The starting design is a 120-residue nanobody (VHH) modelled against a PTS EIIA type-1 domain-containing protein from Lapidilactobacillus. All structures and changes in binding described here are computed predictions, not measurements.

Target sequence: MKVRWFGLGAKKNLNEMPIYAPVDGDVVDLIKVPDPIFSQRTLGDGFAMEPTDGIIYSPVSGVVTMIASTQHAMGIRMDNGLDVMIHFGINTYTLNGEPFHIRVQHGQTIKAGRRIATVSMSRIRAADLNEMIVVTFSNSAERAAHFDIQYGPFLGGHRIGRVHAE

Starting design: QWQLVESGGGLVQAGGSLRLSCTASGFTVGDHRNAWYRQTAGNEREWVAFISKSGNPLYAKSVKGRFTISRDNAKNTVYLQMNSLKPEDTAVYYCATIYSVSGNEQSTHWGQGTPVTVSS

Co-folded model of the target and the binder:
């Protein structure tokens, strides 16, 4: 018998939470990221996207825990205790914030699929840096997280899969 | 209601070029993401190229630099220009439109496909 988790007095399914595409583009495995700190999962499990534009959506629901001083990355704590980092490009901290406009604040609660930032992909390319959007779950090993991510092309802010964690 | 009709497929020698067209009816191609997929016998359809609603393209690694996706909104048509064709490009090519459905899910509307054969 299946317990209802939605509708009449619905409760969160703490074992399973949806993941959304952070940008319009192509969802790829971390192995495709041309930086071993990501591709070898040094920063945790996750996924990446090759973007077609710079409109950024939150991949998860949670509370904003960090915004880098140069705005090239931000962190979100999910209700199940997973720590999520969103990285806007590779090594883009060197651009001193120029490409980035984060529209949310530290401590703010955000819903997955909400628009949270804009990124100038042309400015990243002009600096000869990689524009991939990388999402890492830094404590995924400690939480024994299990990911079911669909790779391939997705509309930004649309569901691409789920994470199962205890 | 929604239809996508591909044309321009056929037989071509390796190294040659072919231009596929996909004409839509019942909706406007510029309102959506459009894509080309291809399928060989016994395999799943694989993504080849797509063009975002705002007109920005992406390509699969196997075709990047050889294929170009474009869109002509006045003709309600999506194109795939295929250059430097290889025998490995032999497949049925499908036009697709990707659109939003409820719950921030996406769905795909498919054309009937156009076969492309690249001979050595």
């Amino acid at each position: 018998m299946k317990v209802r988790w939605f509708g009449l007095g619905a409760k969160k399914n703490l074992n399973e939470m949806p993941i959304y595409a952070p940008v319009d583009g192509d969802v790829v495995d971390l192995i495709k990221v041309p930086d071993p700190i990501f591709s070898q999962r040094t920063l945790g499990d996750g996924f990446a996207m090759e973007p077609t534009d710079g409109i950024i959506y939150s991949p998860v629901s949670g509370v904003v825990t960090m915004i880098a001083s140069t705005q090239h990355a931000m962190g979100i704590r999910m209700d199940n205790g997973l720590d999520v980092m969103i990285h806007f490009g590779i090594n883009t901290y060197t651009l001193n914030g120029e490409p980035f406009h984060i529209r949310v604040q530290h401590g703010q609660t955000i819903k997955a699929g909400r628009r949270i930032a804009t990124v100038s992909m042309s400015r990243i390319r002009a600096a000869d840096l990689n524009e991939m959007i990388v999402v890492t779950f830094s404590n995924s090993a400690e939480r024994a997280a299990h990911f079911d991510i669909q790779y391939g092309p997705f509309l930004g802010g649309h569901r691409i899969g789920r994470v199962h964690a205890e | 209601q929604w239809q996508l009709v591909e044309s321009g497929g056929g037989l071509v020698q390796a190294g040659g070029s072919l231009r596929l067209s996909c004409t839509a009816s019942g909706f406007t191609v510029g309102d959506h993401r459009n894509a080309w997929y291809r399928q060989t016998a016994g395999n799943e359809r694989e993504w080849v190229a797509f063009i975002s609603k705002s007109g920005n393209p992406l390509y699969a690694k196997s075709v990047k630099g050889r294929f170009t996706i474009s869109r002509d909104n006045a003709k309600n048509t999506v194109y795939l220009q295929m250059n430097s064709l290889k025998p490995e490009d032999t497949a049925v090519y499908y036009c697709a439109t990707i659109y939003s459905v409820s719950g921030n899910e996406q769905s795909t509307h498919w054309g009937q496909g156009t076969p492309v054969t690249v001979s050595s």

Numbering is sequential along each chain, with no antibody scheme. The binder's R33, in CDR1, forms a salt bridge with target D24. Framework W47 and CDR2's F50 cover target D26 and P153, while binder N56 and L58 rest on target T52. CDR3 lies along the target loop from P153 to R159, where binder Q106 hydrogen-bonds to the backbone and binder E105 pairs with the arginine.

## Variant 1: N56Y and Q106F

The N56Y/Q106F variant is predicted to perform far worse than the starting design, which remains the incumbent. Both original amides hydrogen-bond to target backbone: N56 at T52, and Q106 at P153 and L155. Aromatic rings probably cannot replace those bonds, but the variant has no reliable pose to confirm this.

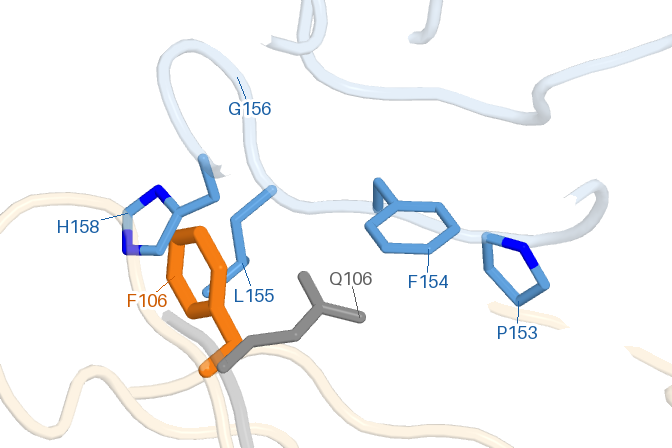
Q106F overlaid on the earlier pose near target P153, F154 and L155, with the old side chain gray, the new one orange and target residues blue. Throughout, dashed lines are the polar contacts of just the one model drawn; the discussion ignores those that don't recur across predictions.

## Variant 2: S52N and N104R

For S52N with N104R, the predicted effect on binding is favorable. Binder S52 only grazes the target, whereas the longer asparagine hydrogen-bonds to target T52. R104 keeps the contacts with target Y20 and the R159 backbone, and trades a bond to the G157 backbone for bonding and packing at G113. Extra reach at either position may explain the gain, and both mutations carry forward.

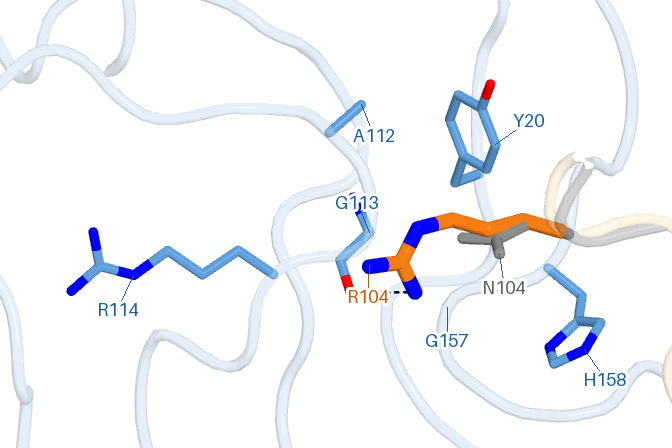
N104R beside target Y20, G113 and G157.

## Variant 3: R104Q and E105N

With R104Q and E105N, the modelled interface is likely as good as the incumbent's, and neither is adopted. Q104 stays on target Y20 and bonds to the G157 backbone instead of G113. N105 loses the salt bridge to target R159, suggesting that this charge pair is dispensable or that Q104 compensates.

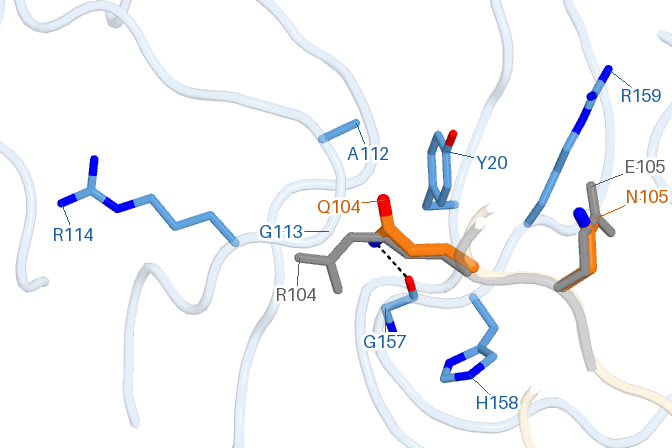
R104Q and E105N near target Y20, G157 and R159.

## Variant 4: Y99M and R104Y

Once Y99M and R104Y are made, the binder is expected to grip more loosely than the incumbent. Position 99 only brushes target L155 either way. Y104 packs against target Y20 and G113 but lacks arginine's bond to the G113 backbone. Binder Y37 gains contact with target D26, while binder N52 and N56 lose their bonds to target T52, hinting at a wider shift.

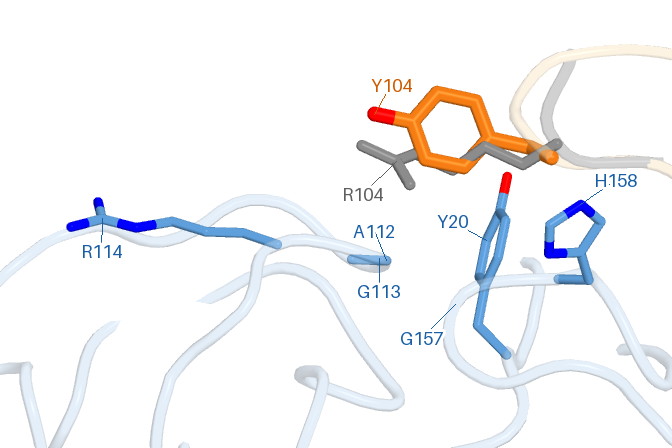
R104Y beside target Y20 and G113.

## Variant 5: N52S and R104G

N52S with R104G sends predicted affinity sharply down. Serine touches target T52 but loses the hydrogen bond. Glycine keeps the backbone pairing with target R159 yet has no side chain to lay against Y20 and G113. Either loss could matter, as could a more flexible CDR3.

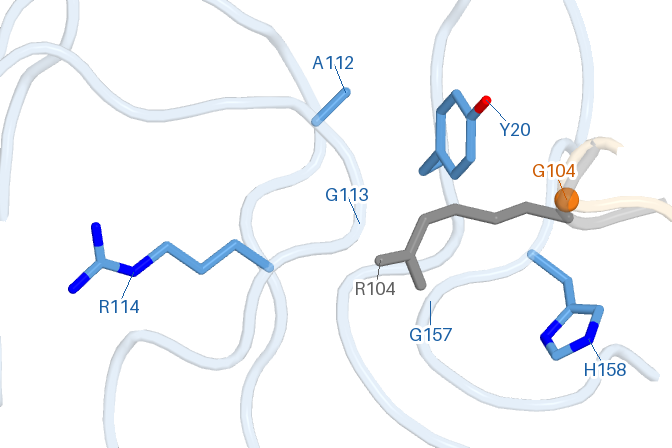
R104G near target Y20 and G113.

## Variant 6: G103W and Q106F

With G103W and Q106F, the modelled binder appears to bind far less tightly, and its placement is uncertain. Tryptophan adds bulk where glycine skims target Y20, and phenylalanine cannot make glutamine's side-chain bonds to the target backbone. Their effects cannot be separated.

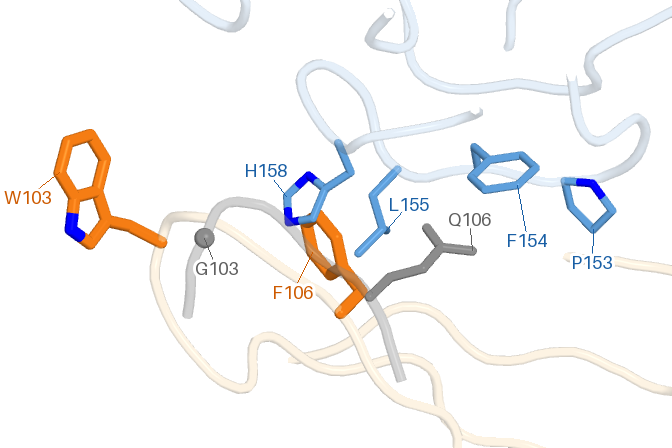
Q106F and G103W overlaid on the earlier pose near target P153, F154, L155 and H158.

## Variant 7: R33Y and Q106Y

The R33Y/Q106Y variant is computed to perform far worse than the incumbent. No dependable pose emerges. Tyrosine at 33 removes the charge paired with target D24, and at 106 it probably fits poorly where glutamine bonds to the target backbone.

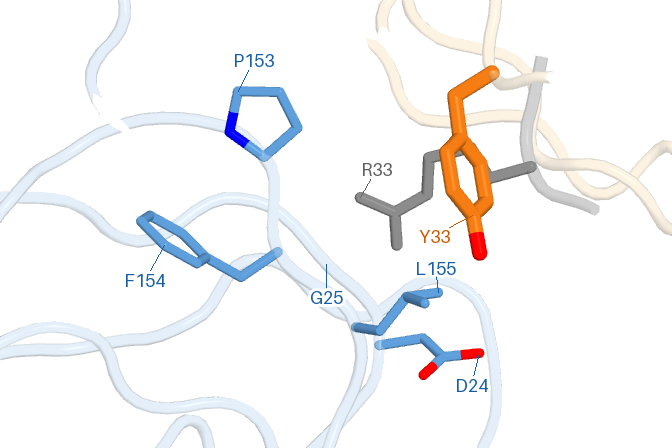
R33Y beside target D24, F154 and L155.

## Variant 8: L58P and S100Y

The predicted effect of L58P with S100Y is strongly unfavorable. In the incumbent, L58 covers target G25, D26, E50 and T52, and S100 hydrogen-bonds to target H158. Proline may distort the CDR2 backbone and tyrosine may crowd the histidine, though the new contacts are unresolved.

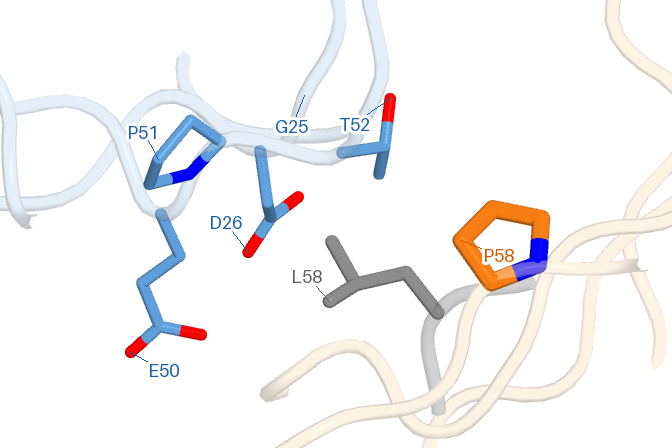
L58P near target G25, D26, E50 and T52.

## Variant 9: L58Q and R104E

With L58Q and R104E, the modelled interface is likely far worse, and no clear docking emerges. Glutamine makes a hydrophobic contact near target E50 polar. Glutamate reverses the charge beside target Y20 and cannot donate arginine's bond to target G113. Either could be responsible.

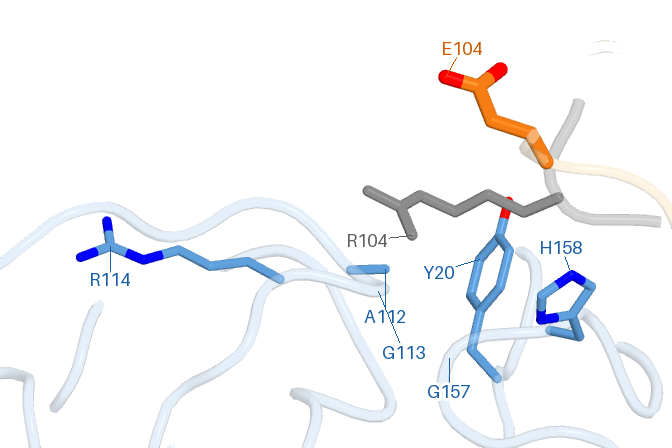
R104E overlaid on the earlier pose near target Y20, G113 and R114.

## Variant 10: R104L and Q106Y

After R104L and Q106Y, the expected grip is much looser. Leucine cannot hydrogen-bond through its side chain to target G113, and the amide facing target P153 and L155 is again gone. Without a trustworthy pose, these remain plausible causes only.

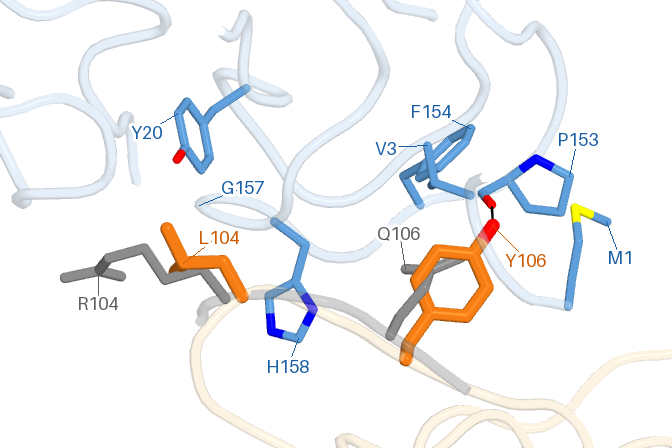
R104L and Q106Y near target Y20, P153 and F154.

## Variant 11: R33M and K53R

R33M with K53R sends predicted affinity sharply up. M33 gives up arginine's salt bridge to target D24 and its bond to the F154 backbone, and lies against D24, F154 and L155. Binder R53, where lysine had no persistent contact, takes over the salt bridge and touches target L155.

Binder N52 also gains a bond to target D24, while binder N56 and L58 lose some contacts. The pair seems to divide the work, with methionine covering a hydrophobic patch and arginine meeting the acid from CDR2. Neither is tested alone, and both join the incumbent.

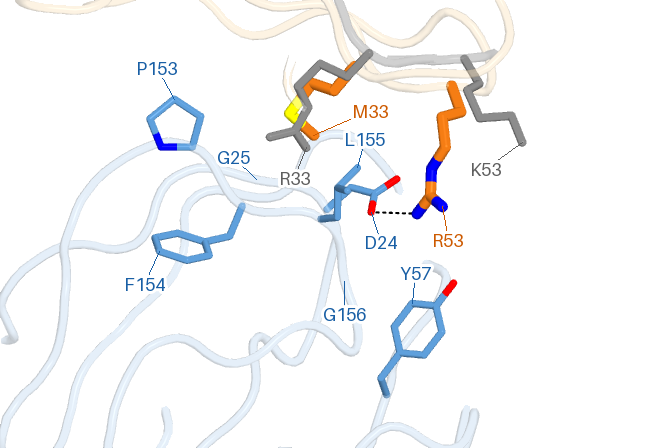
R33M and K53R beside target D24, F154 and L155.

## Variant 12: G103N and Q106Y

With G103N and Q106Y, predicted binding appears much weaker, and the pose is unresolved. The incumbent's G103 backbone now bonds to target H158, an arrangement a side chain might disturb. Replacing Q106 is again suspect, since it holds the same target loop.

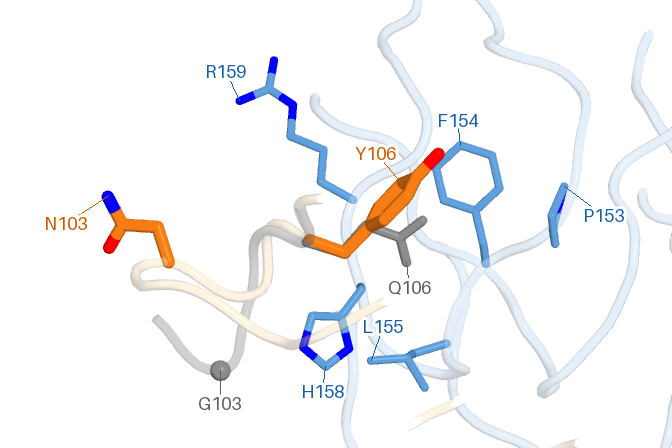
Q106Y and G103N near target P153, L155 and H158.

## Variant 13: N56S and L58Y

The N56S/L58Y variant is predicted to perform worse than the incumbent. Y58 adds a hydrogen bond to target E50 and packing on T52, but the shorter S56 nearly loses that threonine. Binder M33 loses its packing on target D24 and F154, and binder N52 its bond to D24. These losses may outweigh the local gain.

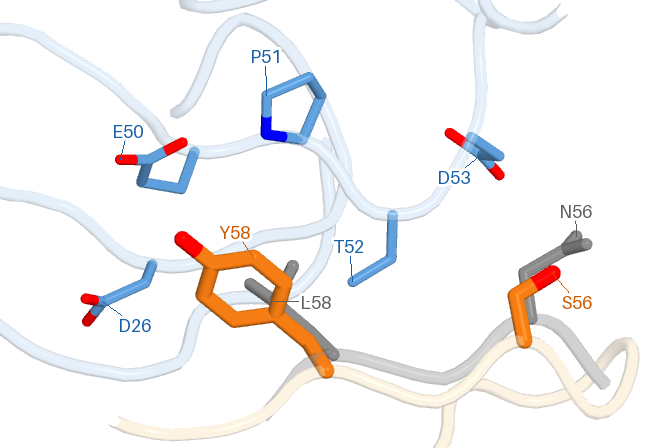
L58Y and N56S beside target E50 and T52.

## Variant 14: N52D and Q106W

For N52D with Q106W, the computed call is strongly unfavorable, with no credible placement. The incumbent's N52 bonds to target D24, T52 and D53, so aspartate would put a negative charge near two acids. Tryptophan probably also disrupts the bonds from position 106 to the target backbone.

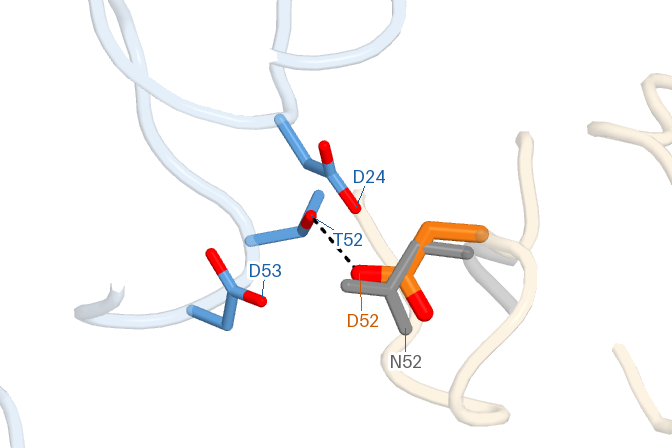
N52D near target D24, T52 and D53.

## Variant 15: I98T and G103I

With I98T and G103I, the modelled interface is likely worse than the incumbent's. The smaller threonine keeps target L155 but no longer reaches P153, and I103 loses glycine's backbone bond to target H158. Binder R104 also loses the hydrogen bond it now makes to target Y20. Thinner hydrophobic cover or a shifted CDR3 could explain the decline.

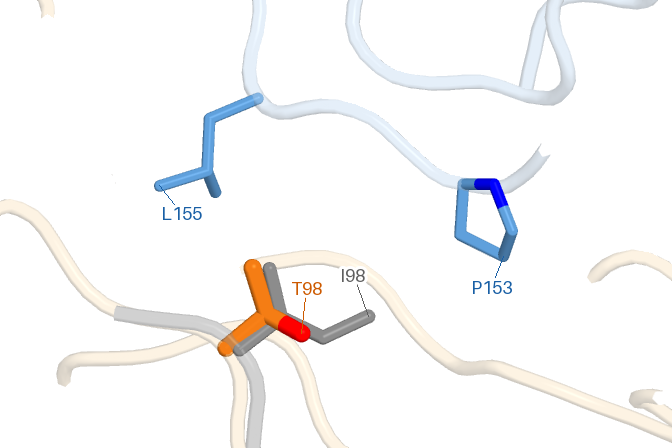
I98T beside target P153 and L155.

## Variant 16: S54R and G103R

Once S54R and G103R are made, the binder is expected to grip about as tightly, so the incumbent stays. Where serine hardly reaches the target, R54 forms salt bridges with target D24 and D53, but it also approaches the positive R115. R103 loses the backbone bond to target H158. Gains and costs may cancel.

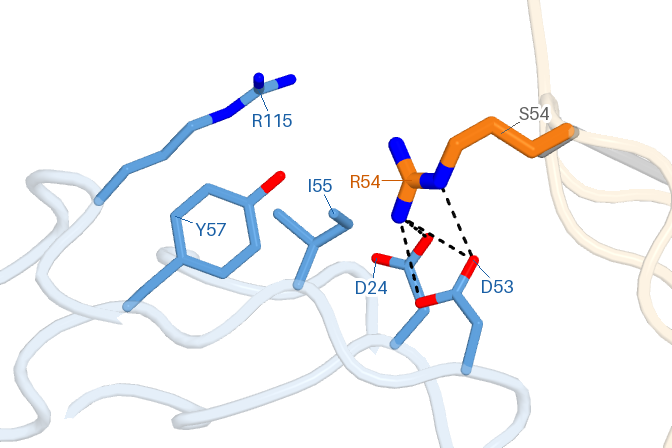
S54R among target D24, D53, I55 and R115.

## Variant 17: S54K and Y99S

S54K with Y99S leaves predicted affinity flat, and neither is kept. K54 touches target I55 without forming a salt bridge, and position 99 remains marginal to target L155. CDR3 gains contact with target G113 but loses bonds to H158 and Y20, apparently an even trade.

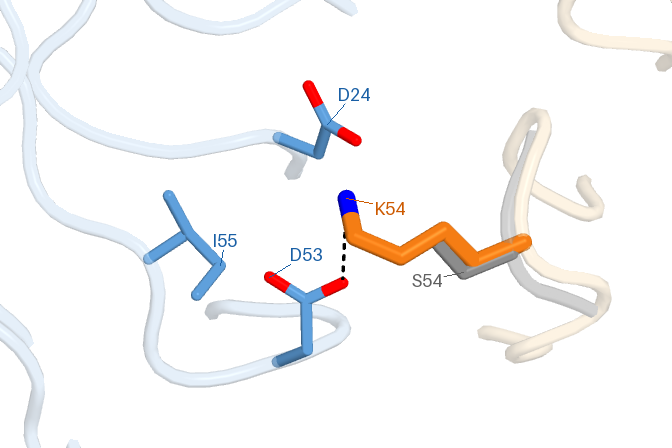
S54K near target D24, D53 and I55.

## Variant 18: G103S and Q106F

With G103S and Q106F, the modelled binder appears to bind far less tightly and cannot be placed reliably. Serine may disturb the backbone bond to target H158. However, every aromatic replacement of Q106 fares this way whatever its partner, which points toward the lost bonds to target P153 and L155.

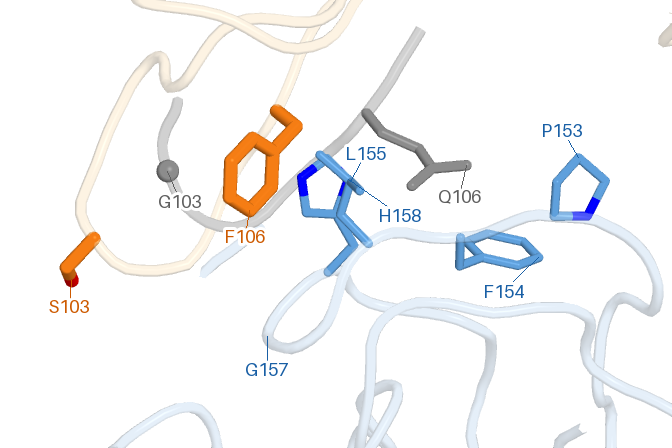
Q106F and G103S near target P153, F154, L155 and H158.

## The final design

The best design comes from variant 11. It carries R33M, S52N, K53R and N104R, has a confidently modelled interface, and is predicted to bind far better than the start.

Final sequence: QWQLVESGGGLVQAGGSLRLSCTASGFTVGDHMNAWYRQTAGNEREWVAFINRSGNPLYAKSVKGRFTISRDNAKNTVYLQMNSLKPEDTAVYYCATIYSVSGREQSTHWGQGTPVTVSS

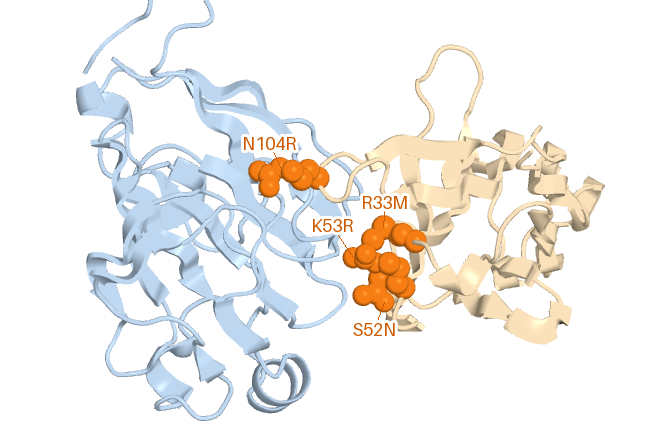
The final complex, with the target pale blue, the binder pale orange and side chains that differ from the start as orange spheres.

Around target D24, T52 and D53, the predictions favor a neutral hydrogen-bonding amide at binder position 52 and arginine at 53, the latter together with methionine at 33. Target P153, F154 and L155 take hydrophobic cover from binder M33 and I98, alongside W47 and F50, which are never varied. In CDR3, the favored residues are glutamine at 106 to bond to the target backbone, glycine at 103 beside target H158, and a long polar side chain at 104 against target Y20.

The predictions argue most consistently against aromatics at binder position 106. Because every mutation comes paired, the other cautions are tentative: avoid an acid at 52, a smaller side chain at 98, replacement of L58, and glycine, glutamate, leucine or tyrosine at 104. Extra positive charge at 54 brings no net predicted gain in the pairs tried, even when it adds salt bridges.